# A nanobody against D-alanine--poly(phosphoribitol) ligase subunit 2

Our target was D-alanine--poly(phosphoribitol) ligase subunit 2, from an Acidobacteriota bacterium.

Target: MDFSTDWVREIQTLFAEKLFVEVESPDTDLFQQGILDSMSLVELLLQLEQTYGFTVSIMDLDTEDIRTIRKIAELVSARVPAPALVKVR

Starting nanobody, numbered sequentially: QVQLVESGGALVQPGGSLRLSCAASGFTVSGRYVRWYRQAPGKEREWVAGMQALSGATSYEDSVKGRFTISRDDARNTVYLQMNSLKPEDTAVYYCNVYDGEDYWGQGTQVTVSS

Every structure and outcome here came from a prediction model, and none was measured in the lab.

## CDR3 and a serine or tyrosine in CDR2

We began with Y104Q in the binder's CDR3, which made the nanobody more likely to bind, by the model. Neither tyrosine nor glutamine held a steady contact with the target, so the contacts did not explain the gain. This design became the parent, the running best on which further mutations were made.

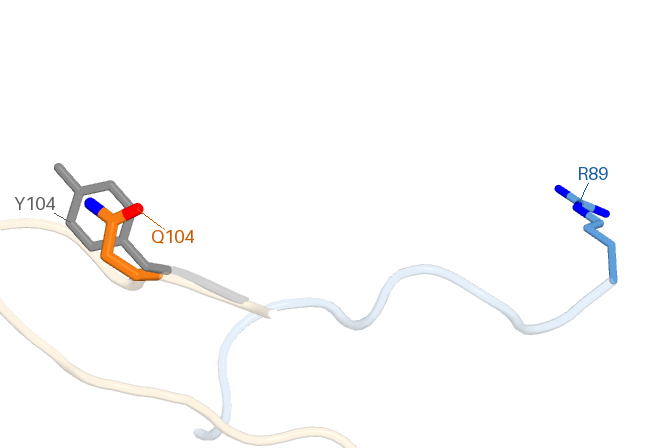
Y104Q with target Arg89, showing the old side chain in gray, the new one in orange and the target in blue. The close-ups each come from a single predicted structure, whose polar contacts are dashed; some don't hold up in repeat predictions, and the text doesn't count them.

Next came A57Y + Y99K, and the model judged binding far less likely. In CDR2, Ala57 had only grazed target Asp6 and Arg9. In CDR3, Tyr99 had hydrogen-bonded to the backbone of target Glu49 and rested against Thr51, Tyr52 and Gly53. The variant could not be placed reliably. Added bulk at 57 or the loss of the ring at 99 might have been responsible, and the parent stayed.

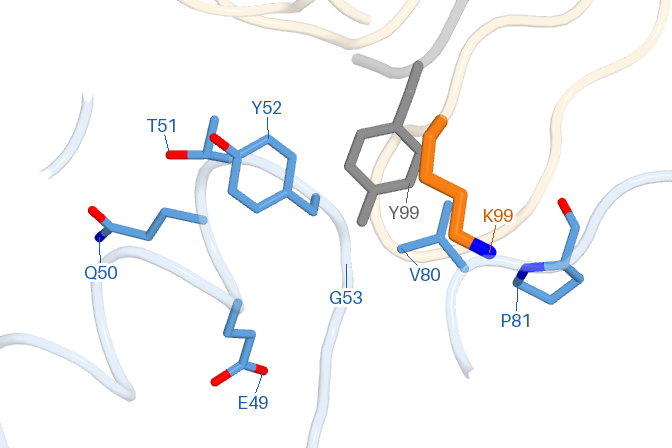
Y99K with target residues Glu49 through Gly53, Val80 and Pro81.

At the same positions, A57S + Y99T left the design less likely to bind in the prediction, and was dropped. Ser57 gained a hydrogen bond to target Arg9, and binder Gln52 gained one to target Asp6. But the short Thr99 kept only target Tyr52, and binder Ser59 lost target Phe3. The new polar contacts apparently could not make up for those losses.

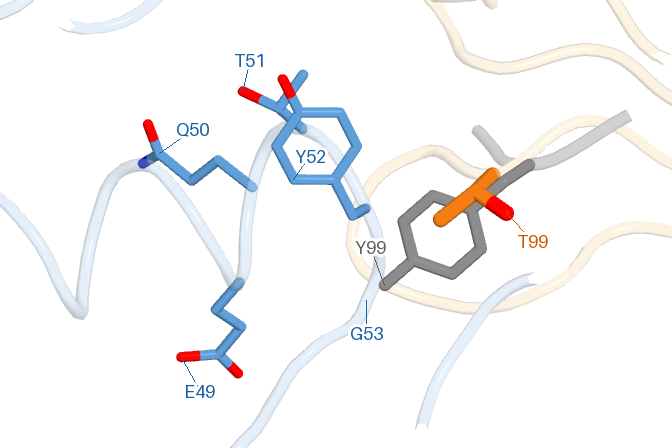
Y99T with the target stretch from Glu49 to Gly53.

With Y99A + D103Q, the model again found binding less likely. Like threonine, Ala99 touched only target Tyr52, while Gln103 reached target Pro81 where aspartate had held no steady contact. The nanobody shifted, gaining contacts through Arg35 and Ala53 but losing those of Trp47 and Ser59 with target Phe3, and of Leu54 with target Lys18. Tyr99 may have helped set its orientation, and the parent was kept.

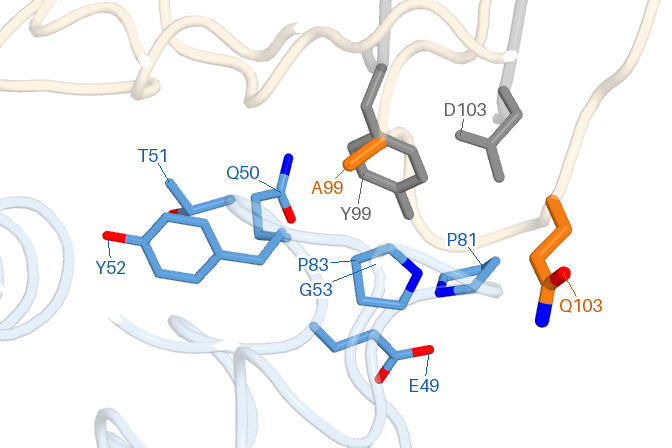
Y99A + D103Q with target Glu49 through Gly53, Pro81 and Pro83.

## CDR2 against the helix around target Glu10

The single CDR2 mutation L54S made binding far less likely, according to the model. Leu54 had lain against target Glu10, Thr13, Leu14 and Lys18, with its backbone hydrogen-bonded to Glu10. Serine gave no dependable complex and was discarded. I would infer that this face of the helix favored a side chain large and nonpolar enough to cover it.

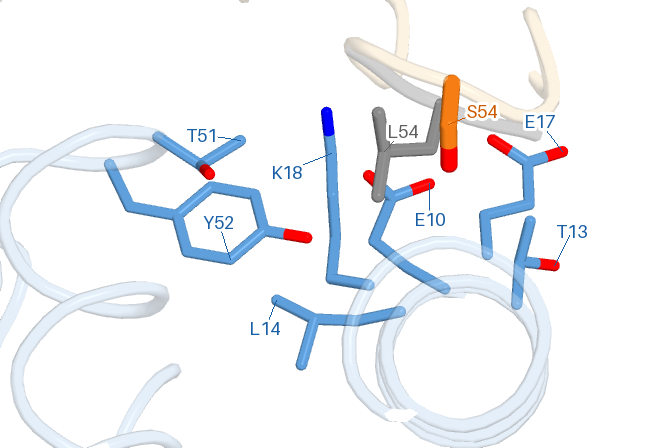
L54S, laid onto the parent's pose, with target Glu10, Thr13, Leu14 and Lys18.

L54N + T58R was also less likely to bind, by the model. Asparagine, close to leucine in size, kept the backbone bond and the packing on target Glu10, Thr13 and Leu14, and added hydrogen bonds to Glu10 and Tyr52. It lost target Lys18, however, and binder Ala53 lost its backbone bond to target Glu10. Binder position 58 merely brushed target Asp6 either way. Polar bonds seemed a poor exchange for leucine's packing, though Arg58 could have contributed, and neither mutation was retained.

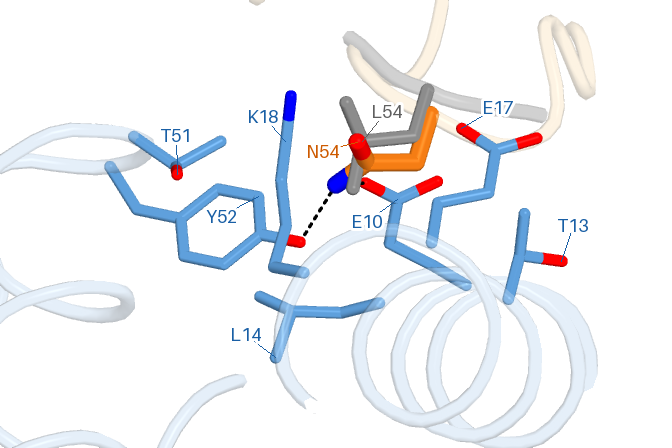
L54N with target Glu10, Thr13, Leu14, Lys18 and Tyr52.

## Polar and charged positions in CDR2 and CDR3

Back in CDR3, the step Y99E + D103L came out far less likely to bind in the model, and was set aside. With no trustworthy complex, we can only reason from the parent. Glutamate removed the ring lying on target Thr51, Tyr52 and Gly53, and might have been repelled by target Glu49. Leucine replaced an aspartate with no steady target partner, but it could have mattered too.

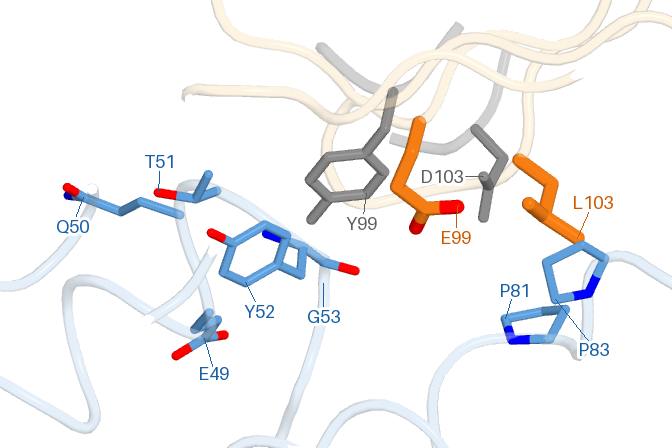
Y99E + D103L with target Glu49 through Gly53, Pro81 and Pro83.

For Q52R + S59H in CDR2, the predicted likelihood of binding fell sharply. Gln52 had sat against target Trp7 and Glu10, and Ser59 against target Phe3. You might have expected arginine to pair with Glu10, but no convincing arrangement emerged. Both replacements were larger, so crowding was one possible cause. The parent stood.

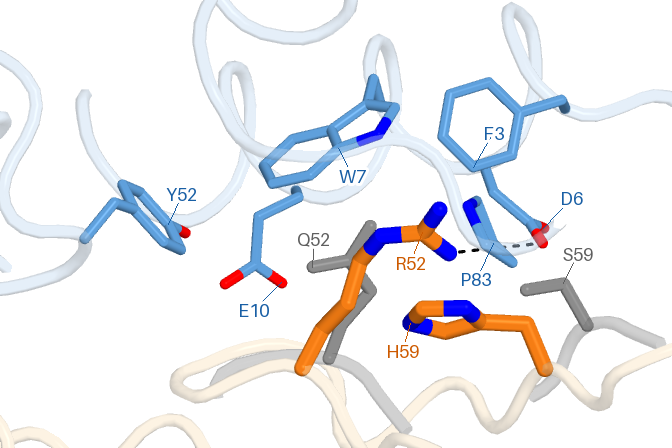
Q52R + S59H with target Phe3, Asp6, Trp7 and Glu10.

Then came S55N, which the model rated far less likely to bind. Binder Ser55 had held target Glu10 through both backbone and side-chain hydrogen bonds. Asparagine can donate such bonds too, but its amide sits farther out, which perhaps spoiled that close geometry. The variant had no reliable placement, and serine stayed.

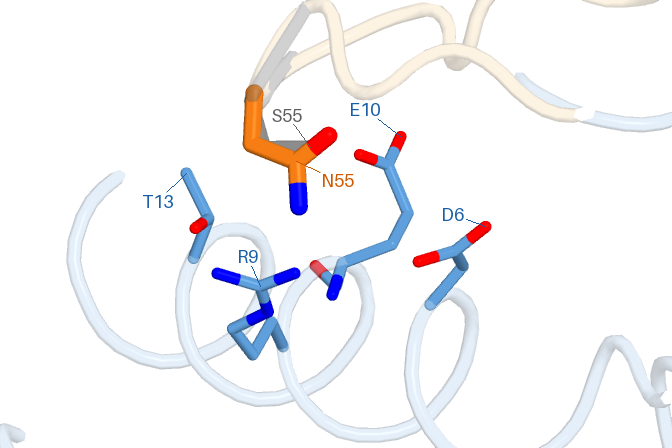
S55N with target Asp6, Arg9, Glu10 and Thr13.

D103V, alone in CDR3, likewise made the nanobody far less likely to bind, by the model. Asp103 had no lasting target contact and the variant gave no credible complex, so the contacts offered no explanation. A hydrophobic residue here might have changed the loop's shape. That would fit the earlier pairs, in which a defined complex survived with glutamine but not with leucine. Aspartate remained.

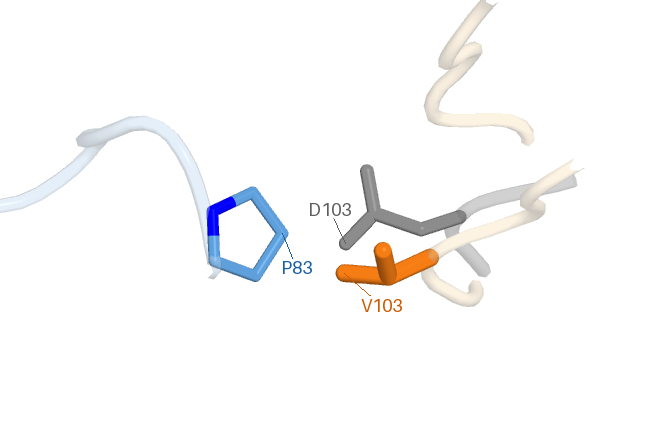
D103V with target Pro83.

## CDR2 beside target Trp7, and CDR3 beside target Tyr52

Q52G + L54S was computed to be far less likely to bind, and went no further. It cut back the side chains facing target Trp7 and the Glu10 helix, leaving no well-defined complex. Because L54S alone had already been so damaging, this step told us little about glycine at 52.

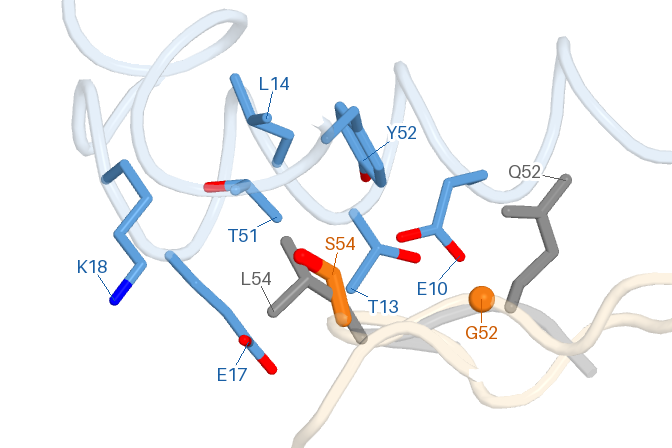
Q52G + L54S with target Glu10, Thr13, Leu14 and Lys18.

Q52K by itself lowered the modelled likelihood of binding and was not adopted. Lysine still lay against target Trp7 and Glu10, but made no hydrogen bond to the glutamate. Binder Arg35 and Ala53 picked up target Pro83 and Tyr52, respectively, while binder Leu54 lost target Lys18. A positive charge here seemed to bring no net benefit.

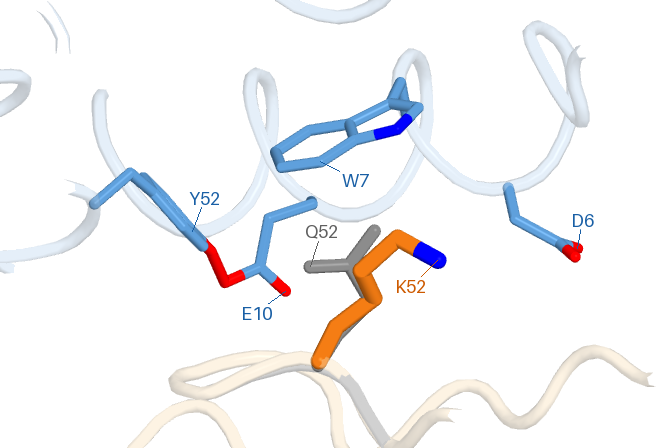
Q52K with target Asp6, Trp7, Glu10 and Tyr52.

The opposite charge arrived with Q52D + A53S, and binding became far less likely, by the model. Aspartate would have sat near the target's acidic Asp6 and Glu10, while serine might have disturbed the bond from binder Ala53's backbone to Glu10. Without a reliable structure, both ideas remained guesses, and the parent was unchanged.

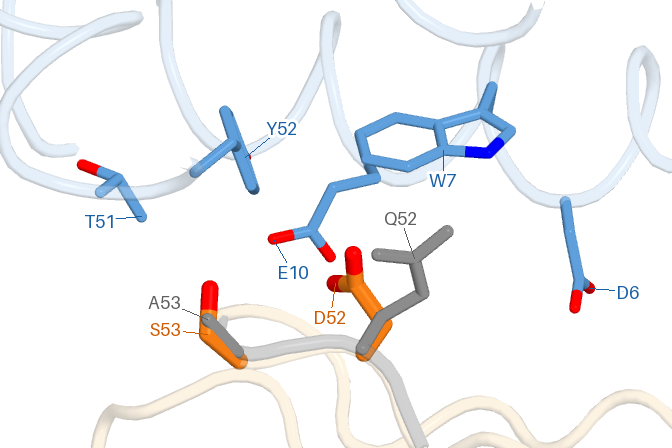
Q52D + A53S, laid onto the parent's pose, with target Asp6, Trp7 and Glu10.

Q52F + D100Y followed, and the model found it more likely to bind. Phe52 kept target Trp7 and Glu10 and added Asp6. Where Asp100 had made no steady contact, Tyr100 spread across target Gln50 through Gly53 and hydrogen-bonded to the backbone of Glu49.

The neighbors adjusted as well. Binder Tyr99 gave up target Glu49 and Thr51 for Val80, while target Tyr52 gained packing from binder Ala53 and a backbone-to-backbone bond with binder Gly101. Both rings plausibly added useful contact surface, though neither could be credited alone. This became the new parent.

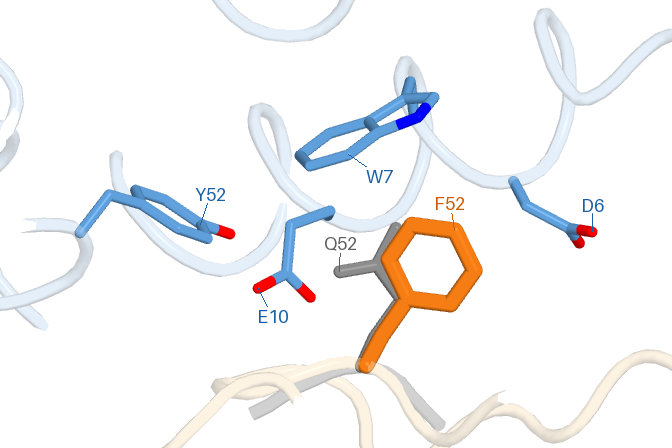
Q52F with target Asp6, Trp7, Glu10 and Tyr52.

## Around target Leu14, Val80 and Arg9

On that parent, L54K + Y99W made predicted binding far less likely. Leu54 had covered target Glu10, Thr13, Leu14 and Thr51, and Tyr99 had now been touching target Val80 and bonding to the backbone of Arg79. Lysine brought a charge to a partly nonpolar patch, and tryptophan added bulk while removing the hydroxyl. Either might explain why no dependable complex appeared, and neither was kept.

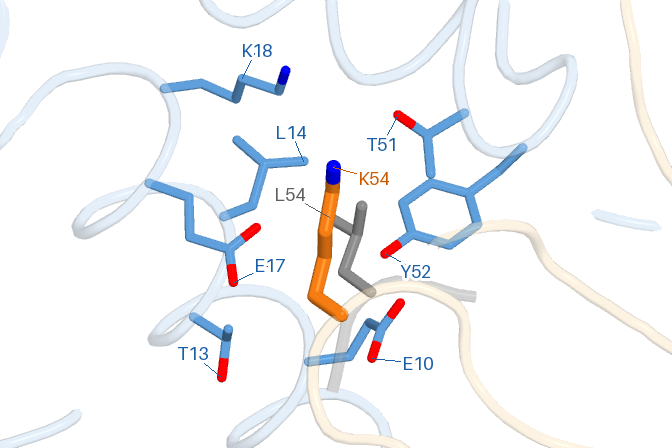
L54K with target Glu10, Thr13, Leu14 and Thr51.

With A57S + Q104Y, the nanobody was more likely to bind, by the model, and both mutations were carried forward. Ala57 had only skimmed target Arg9, whereas Ser57 hydrogen-bonded to it, as it had alongside Y99T. The restored Tyr104 still made no steady target contact. The serine's bond was a plausible explanation, but A57S was never tested alone.

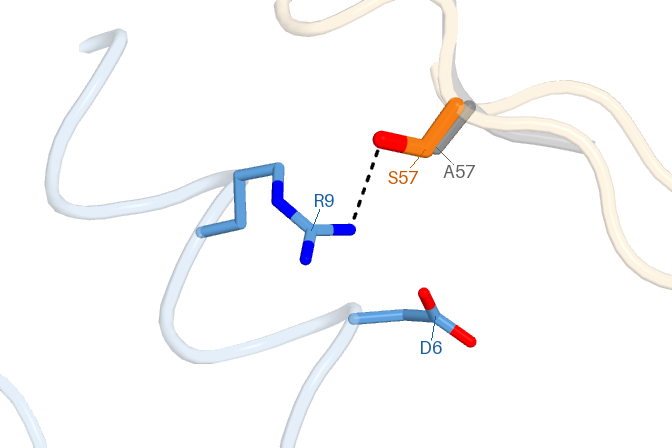
A57S with target Asp6 and Arg9.

## The whole interface

That step gave the best design overall, which differed from the start by Q52F + A57S + D100Y. By the model, it was far more likely to bind than the starting nanobody, although confidence in its interface was only moderate.

Final nanobody: QVQLVESGGALVQPGGSLRLSCAASGFTVSGRYVRWYRQAPGKEREWVAGMFALSGSTSYEDSVKGRFTISRDDARNTVYLQMNSLKPEDTAVYYCNVYYGEDYWGQGTQVTVSS

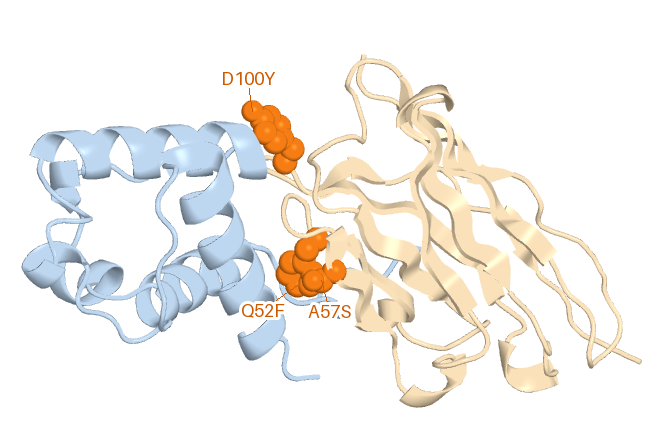
The final complex, with the target in pale blue, the binder in pale orange and the side chains changed by Q52F + A57S + D100Y as orange spheres.

So what did this target want from a binder? Along its helix from Asp6 to Leu14, the predictions favored a CDR2 with nonpolar leucine at 54 and small, hydrogen-bonding serine at 55, with the backbone of residues 53 to 55 holding target Glu10. Phenylalanine at 52 against target Trp7 and serine at 57 toward target Arg9 were also favored, each as part of a pair of mutations.

In CDR3, the predictions favored tyrosines at 99 and 100, lying on target Val80 and Pro81 and on target Gln50 through Gly53, respectively. Binder Tyr33, Arg35 and framework residues such as Tyr37, Trp47 and Trp105 extended the interface toward the target's two ends, but were never varied.

The predictions went against small or polar replacements at binder position 54, asparagine at 55, charges at 52, hydrophobic residues at 103 and every pair that removed Tyr99. They favored extra hydrogen bonds only when the main packing contacts were kept or replaced.